# Mutating a minibinder against a RelE/ParE family toxin

A phenylalanine on a strand, with prolines nearby, marks the site studied here on a type II toxin-antitoxin system RelE/ParE family toxin from Thermoleophilia. The binder was a helical miniprotein of 76 residues. All structures and binding effects described below came from a prediction model, and none was measured at the bench.

Target sequence: MANDEPRAAMVAGPDGREVVLLARIRKDKIARDHPELVDRLDAVIETVAKPDHFEPDALPARTRFYRRNVGPSRWLMVVVSYEQQPTRIITALANRKDPKRWKP

Starting binder: QEEEELYSSPAMAREYKSQLEAVKKSGSPEELKKGRRIIQQALDSKVFARDVVPLIHEVMWMIMELKKEEEEEKAQ

Predicted starting complex, target first:
């Protein structure tokens, strides 16, 4: 299913697991809900590859990856889901507030 | 507890918890390589138990720190 969908990007997470960004998610979720990130695909990918912080999402099958000061806000958050194969980014957003579990 | 059994058995969760705890306790590069495989297997088997997910994240963080140290050593 997802192997047949066009991919905008692929990146290895911290544990070496391949994480994909489906073209549909880039277009229909990120671009629609977070237009400031349309031209920041590299920053989204780097947030998964080299996060400054990550923590569990409210749903245990998901991880929130964070990278600080890569624009346009203090934090870029990328949510990854392991519920389906391949493991995939399901959203990204810029956030001004520190993550709850962040320890400077 | 019901949701955890929909995704994995309690026996699988206990097994992955035990393996990840051993990796965390050791922290050696060799054990972290095992930890990477254990994480991949646990995620593929949908072991999203409340007491396993935090260990997955802790070991994942340790793996990332090891990669940083190795990259710093190469830069010398």
């Amino acid at each position: 299913m997802a192997n047949d969908e066009p991919r905008a990007a692929m990146v290895a997470g911290p544990d070496g697991r391949e994480v994909v960004l489906l073209a549909r998610i880039r277009k229909d979720k990120i671009a629609r809900d977070h237009p400031e990130l349309v031209d920041r695909l590299d920053a989204v990918i780097e947030t998964v590859a080299k996060p400054d912080h990550f923590e569990p999402d409210a749903l245990p099958a998901r991880t929130r990856f964070y990278r600080r000061n890569v624009g346009p806000s203090r934090w870029l958050m990328v949510v990854v889901s392991y519920e389906q194969q391949p493991t995939r980014i399901i959203t990204a957003l810029a956030n001004r507030k520190d993550p709850k579990r962040w320890k400077p | 507890q019901e949701e955890e059994e929909l995704y994995s058995s309690p026996a699988m969760a206990r097994e992955y918890k035990s393996q990840l705890e051993a990796v965390k306790k050791s922290g050696s590069p060799e054990e972290l390589k095992k930890g990477r495989r254990i994480i991949q297997q646990a995620l593929d088997s949908k072991v999203f138990a409340r007491d396993v997910v935090p260990l997955i994240h802790e070991v994942m963080w340790m793996i990332m720190e090891l990669k940083k140290e190795e990259e710093e050593e190469k830069a010398q």

The binder's helix 4 lay across the target's Phe54, helix 3 faced the target's Asp15 and Arg17, and the loop between them reached the target's Pro60, Ala61 and Tyr82. Each mutant was made from the current lead, initially the starting binder, and compared with it. All mutations were in the binder.

## Helix 4 and the adjoining loop

H57I+M60D was predicted to destabilize the complex severely. The binder's His57 had rested on the target's Phe54, Glu55 and Pro56 and hydrogen-bonded to Thr63, while its Met60 covered the target's Pro14, Asp15 and Phe54. The model could not place the mutant reliably. Isoleucine cannot make that hydrogen bond, and aspartate would bring negative charge beside the target's Asp15, so either could have been responsible.

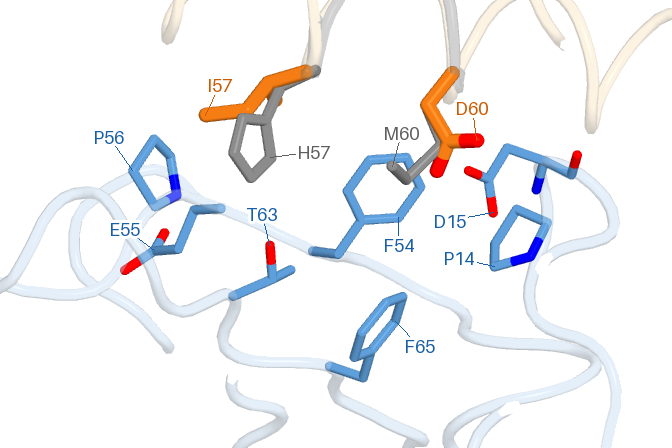
H57I+M60D laid onto the earlier pose near the target's Asp15, Phe54 and Thr63, with old side chains gray, new ones orange and target residues blue. Throughout, dashed lines are the polar contacts of just the one model drawn; a bond that most other predictions lack is treated as absent in the text.

K46P+M64P also ranked far lower, with no dependable binding mode. The binder's Lys46 had hydrogen-bonded to the backbone of the target's Glu83, and its Met64 had touched the target's Pro14, Pro51 and Phe54. Proline could have distorted both the loop and helix 4.

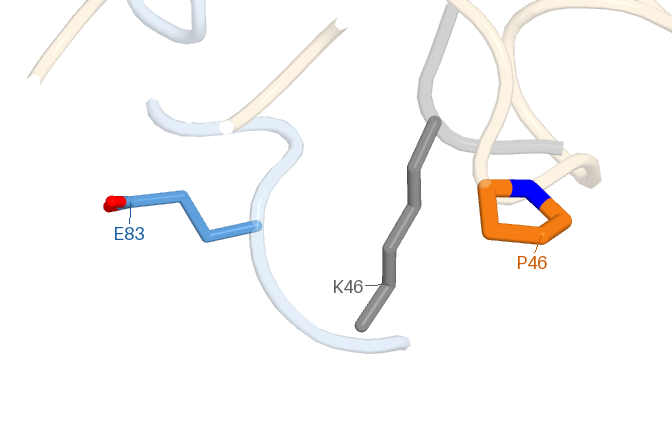
K46P laid onto the earlier pose beside the target's Glu83.

F48I+M60V scored far below the current lead. The binder's Phe48 had leaned on the target's Pro60, Ala61 and Tyr82, but the mutant's position was uncertain. Both replacements were shorter and branched near the backbone, and may have failed to fill the space left by Phe48 and Met60.

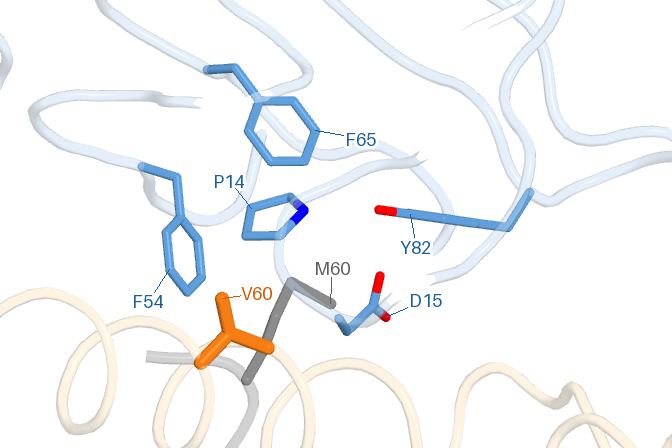
M60V with the target's Pro14, Asp15 and Phe54.

## Helix 3 and the neighboring side chains

L43W+M60Y underperformed badly in silico. The binder's Leu43 had sat against the target's Arg17 and Tyr82. No convincing complex emerged, perhaps because rigid rings fitted poorly where leucine and methionine had been.

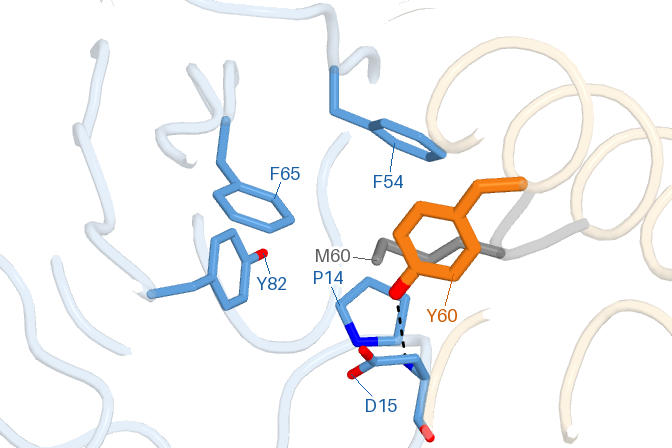
M60Y with the target's Pro14, Phe54 and Phe65.

L43R+F48W was predicted to stabilize the complex greatly and became the current lead. The binder's Arg43 formed a salt bridge with the target's Asp15 and both touched and hydrogen-bonded to Tyr82. Its Trp48 kept the phenylalanine's partners, Pro60, Ala61 and Tyr82, presumably covering them with a broader ring. A backbone hydrogen bond between the binder's Gln40 and the target's Arg17 disappeared. Either mutation, or both, could have supplied the gain.

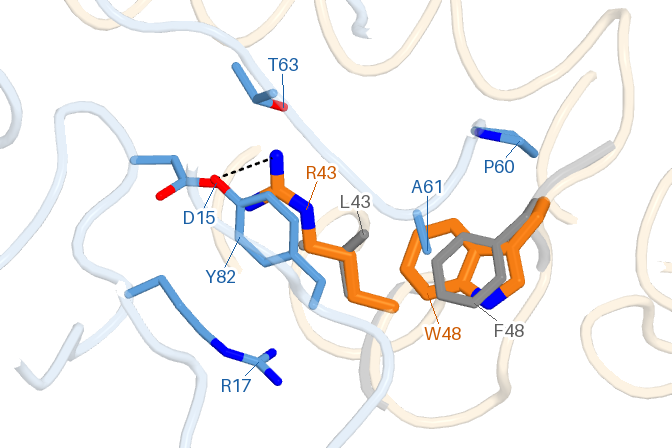
L43R+F48W among the target's Asp15, Pro60, Ala61 and Tyr82.

D44K+M60W was far less likely to bind, by the model, which found no trustworthy pose. The binder's Asp44 had formed a salt bridge with the target's Arg17, which lysine would be expected to repel. Tryptophan may also have crowded the target's Asp15, Phe54 and Phe65, where Met60 had fitted.

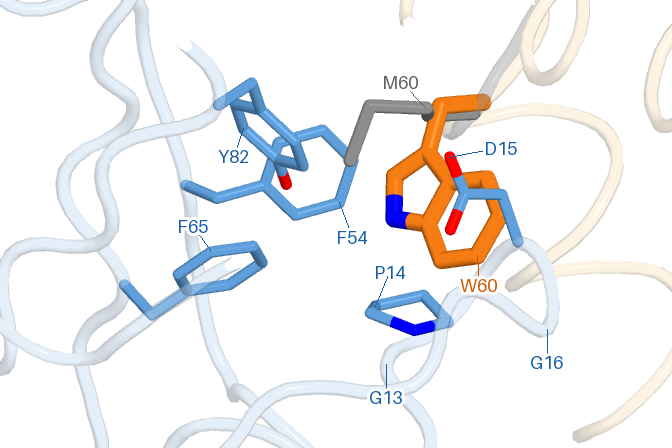
M60W laid onto the earlier pose near the target's Asp15, Phe54 and Phe65.

R43L+I56R outperformed the current lead in silico and replaced it, carrying Trp48 forward. The restored Leu43 gave up the salt bridge and returned to the target's Arg17 and Tyr82. The binder's Ile56 had made no consistent contact, and Arg56 only grazed the target's Pro60, Thr63 and Tyr82. Elsewhere, the binder's Met60 regained the target's Pro14, and its Trp61 regained His53. These contacts did not clearly explain the gain, but the Arg43 salt bridge was evidently dispensable.

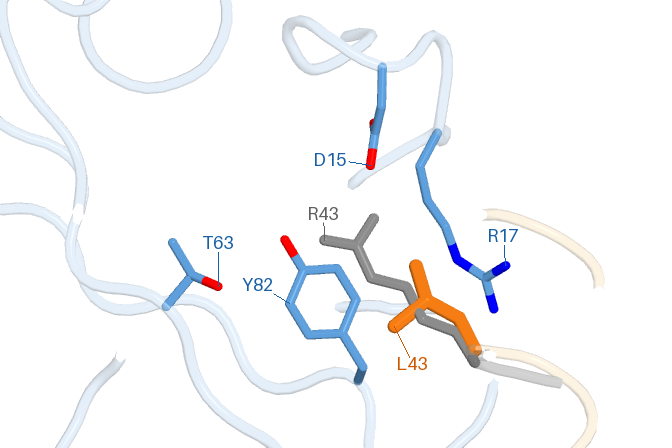
R43L with the target's Asp15, Arg17 and Tyr82.

L43E+D44L ranked lower. The binder's Glu43 formed a salt bridge with the target's Arg17 and still touched Tyr82, but Leu44 lost the aspartate's salt bridge to Arg17 and hydrogen bond to Gln85. The binder's Gln40 lost hydrogen bonds to the target's Asp15 and Arg17, and its Arg56 approached the like-charged Arg17. Moving the acid along the helix apparently could not preserve this polar network.

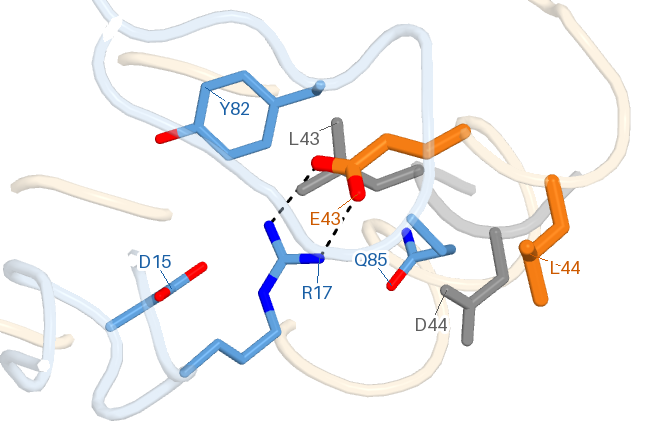
L43E+D44L with the target's Arg17, Tyr82 and Gln85.

## The edges of the interface

R56N+E71A scored far below the current lead and could not be placed with confidence. The binder's Arg56 had only skimmed the target, and its Glu71 had just brushed the target's Lys50. Such light contacts did not account for so large a drop.

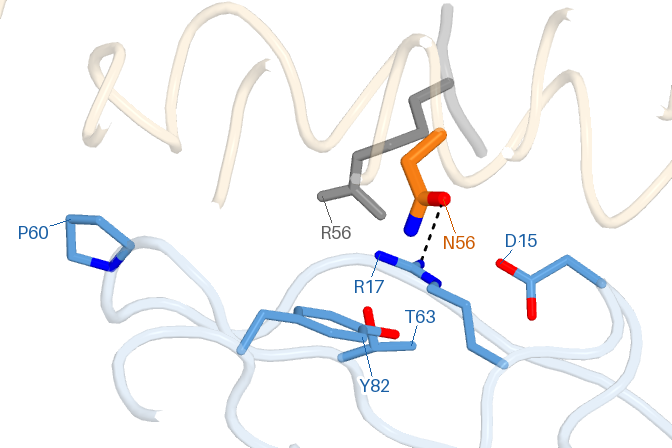
R56N near the target's Pro60, Thr63 and Tyr82.

R36I+L43V was predicted to destabilize the complex. The binder's Arg36 had lain against the target's Asp15, which Ile36 scarcely reached. Val43 kept the leucine's partners, but the binder's Gln40 lost packing and a hydrogen bond with the target's Arg17. The shorter side chains may have loosened helix 3, despite new helix 4 contacts with the target's Asp52 and Pro14.

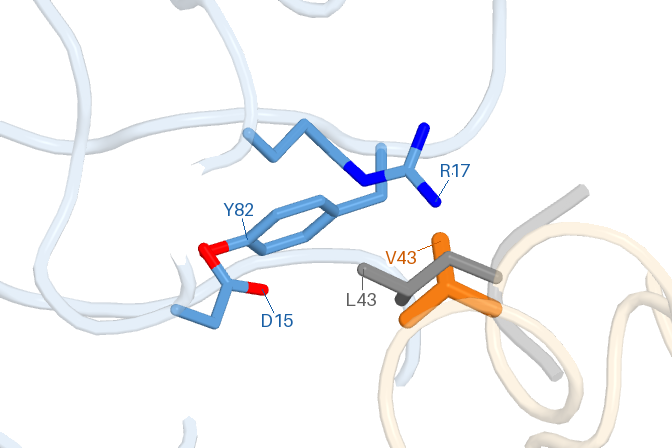
L43V with the target's Arg17 and Tyr82.

## The proline and aromatic patches

W48I+M60Y ranked far lower, leaving the binder's placement unresolved. Isoleucine removed the binder's ring from the target's Pro60, Ala61 and Tyr82, while tyrosine replaced a flexible chain that had spanned the target's Pro14, Asp15, Phe54 and Phe65. Both had appeared in earlier poor mutants, but neither was tested alone.

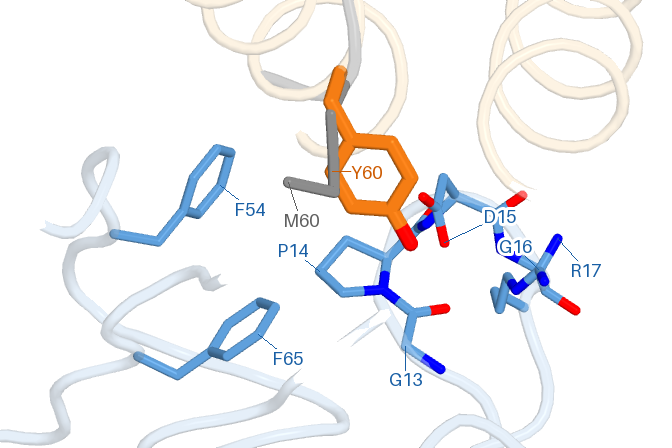
M60Y laid onto the earlier pose near the target's Pro14, Asp15, Phe54 and Phe65.

L43M+W48F underperformed in silico. Both new side chains kept their predecessors' partners, yet the binder's Met60 slipped off the target's Pro14 and Phe65, and small gains elsewhere did not compensate. The result was consistent with a preference for tryptophan at 48, although Met43 could also have contributed.

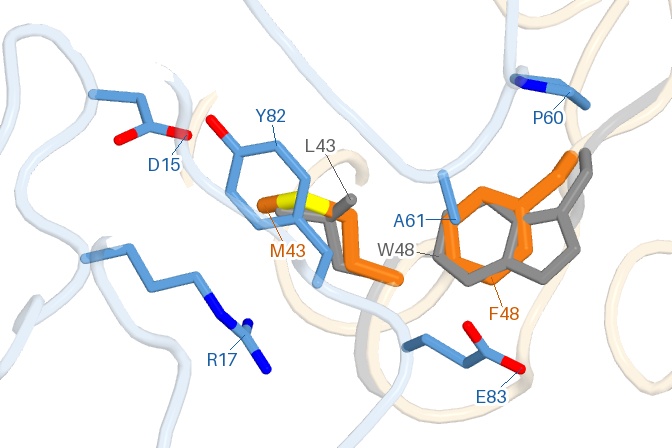
L43M+W48F among the target's Arg17, Pro60, Ala61 and Tyr82.

M60L+W61M was less likely to bind, by the model. The binder's Leu60 retained the target's Pro14, Asp15 and Phe54 but missed Phe65. Its Met61 touched Phe54 without reaching His53 as tryptophan had, and its Met64 lost the target's Pro14. Staying hydrophobic seemed insufficient when the side chains covered less surface.

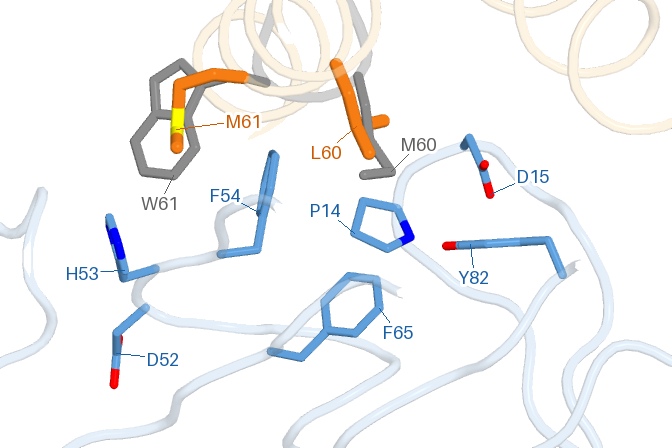
M60L+W61M with the target's His53, Phe54 and Phe65.

L43I+M64K scored below the current lead. The binder's Ile43 still met the target's Arg17 and Tyr82. Its Lys64 kept the target's Pro14 and Pro51 but left Phe54, and its Trp61 lost His53. A charged tip probably suited this nonpolar patch less well than methionine did.

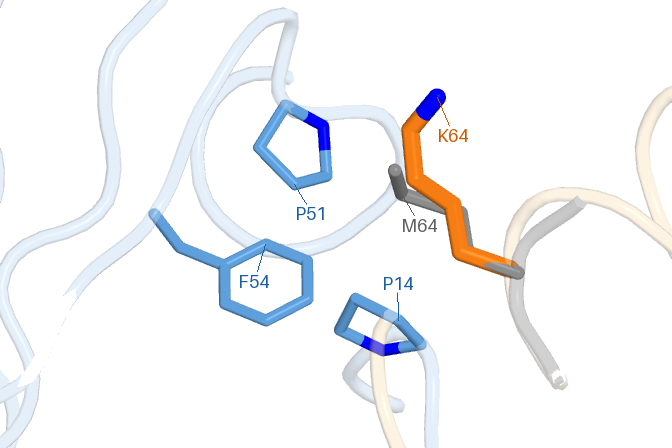
M64K with the target's Pro14, Pro51 and Phe54.

## Around Tyr82 and Thr63 of the target

K46D+R56I was predicted to destabilize the complex sharply, with no credible pose. The binder's Lys46 had lightly touched the target's Glu83, and Arg56 had been similarly marginal. Since earlier leads tolerated Ile56, suspicion fell more on Asp46, which could repel Glu83.

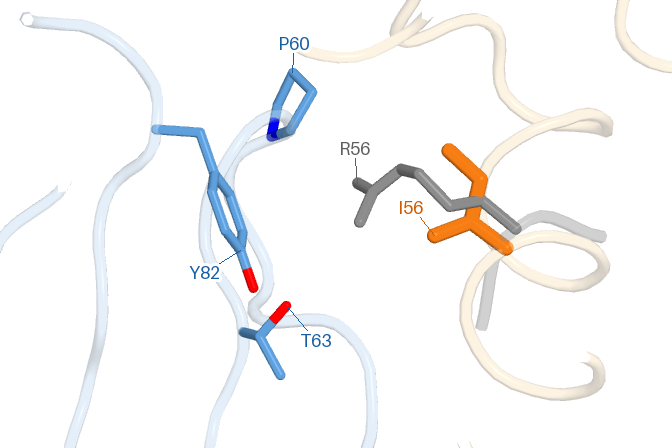
R56I near the target's Pro60, Thr63 and Tyr82.

L6W+L43W ranked far lower. Binder position 6, in helix 1, made no lasting target contact before or after. Trp43 still touched the target's Arg17 and Tyr82, while the binder's Met60 lost Pro14 and its Trp61 gained Asp52. These shifts hardly explained the size of the loss, though excess bulk at 43 would fit both mutants with tryptophan there.

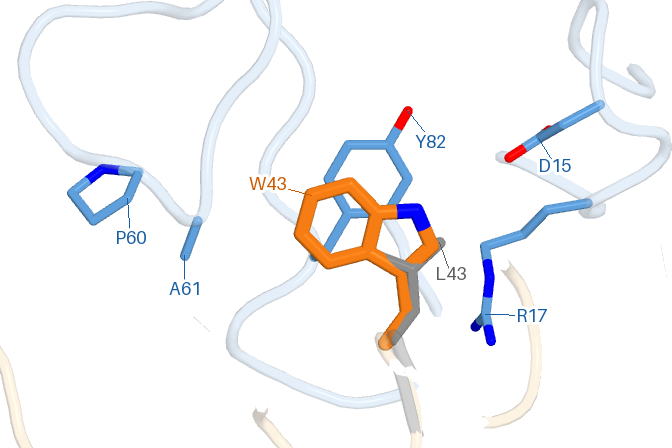
L43W with the target's Asp15, Arg17 and Tyr82.

H57R+I63T underperformed by a wide margin in silico, and its pose was unreliable. The binder's Ile63 had made only glancing contact with the target's Pro14. The likelier cause was the loss of His57, whose compact ring had combined packing on the target's Phe54, Glu55 and Pro56 with a hydrogen bond to Thr63.

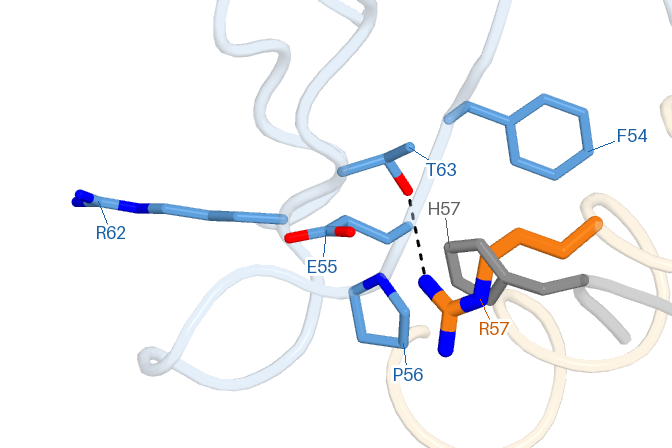
H57R with the target's Phe54, Glu55, Pro56 and Thr63.

## The whole interface

The best design was the lead produced by R43L+I56R, which differed from the start only by F48W+I56R. It ranked far higher than the starting binder, and its predicted interface was confident.

Final binder: QEEEELYSSPAMAREYKSQLEAVKKSGSPEELKKGRRIIQQALDSKVWARDVVPLRHEVMWMIMELKKEEEEEKAQ

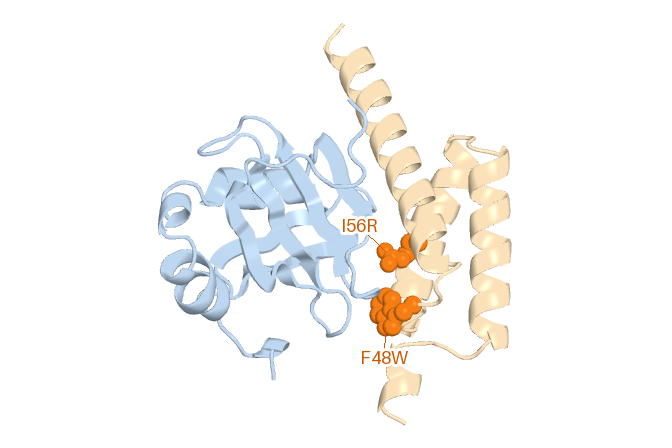
The final complex, with the target pale blue, the binder pale orange and the side chains changed from the start shown as orange spheres.

Because mutations came in pairs, preferences at single positions remained inferences. On helix 4, the predictions favored Met60, Trp61 and Met64 as a nonpolar cover around the target's Phe54, with His57 packing alongside and hydrogen-bonding to the target's Thr63. In the loop, they favored a large aromatic at 48, preferably tryptophan, against the target's Pro60, Ala61 and Tyr82.

On helix 3, they favored Leu43 against the target's Arg17 and Tyr82, although arginine was also accommodated. Asp44 and Gln40 supplied polar partners for the target's Arg17, and Arg36 lay against its Asp15. Arg56 belonged to the best design, but its role was unclear.

The predictions argued against replacing the binder's Met60 or His57, shrinking the ring at 48, putting tryptophan at 43 or introducing proline into helix 4. They also disfavored charge at 64, an acid at 46 beside the target's Glu83, and a base at 44 facing the target's Arg17.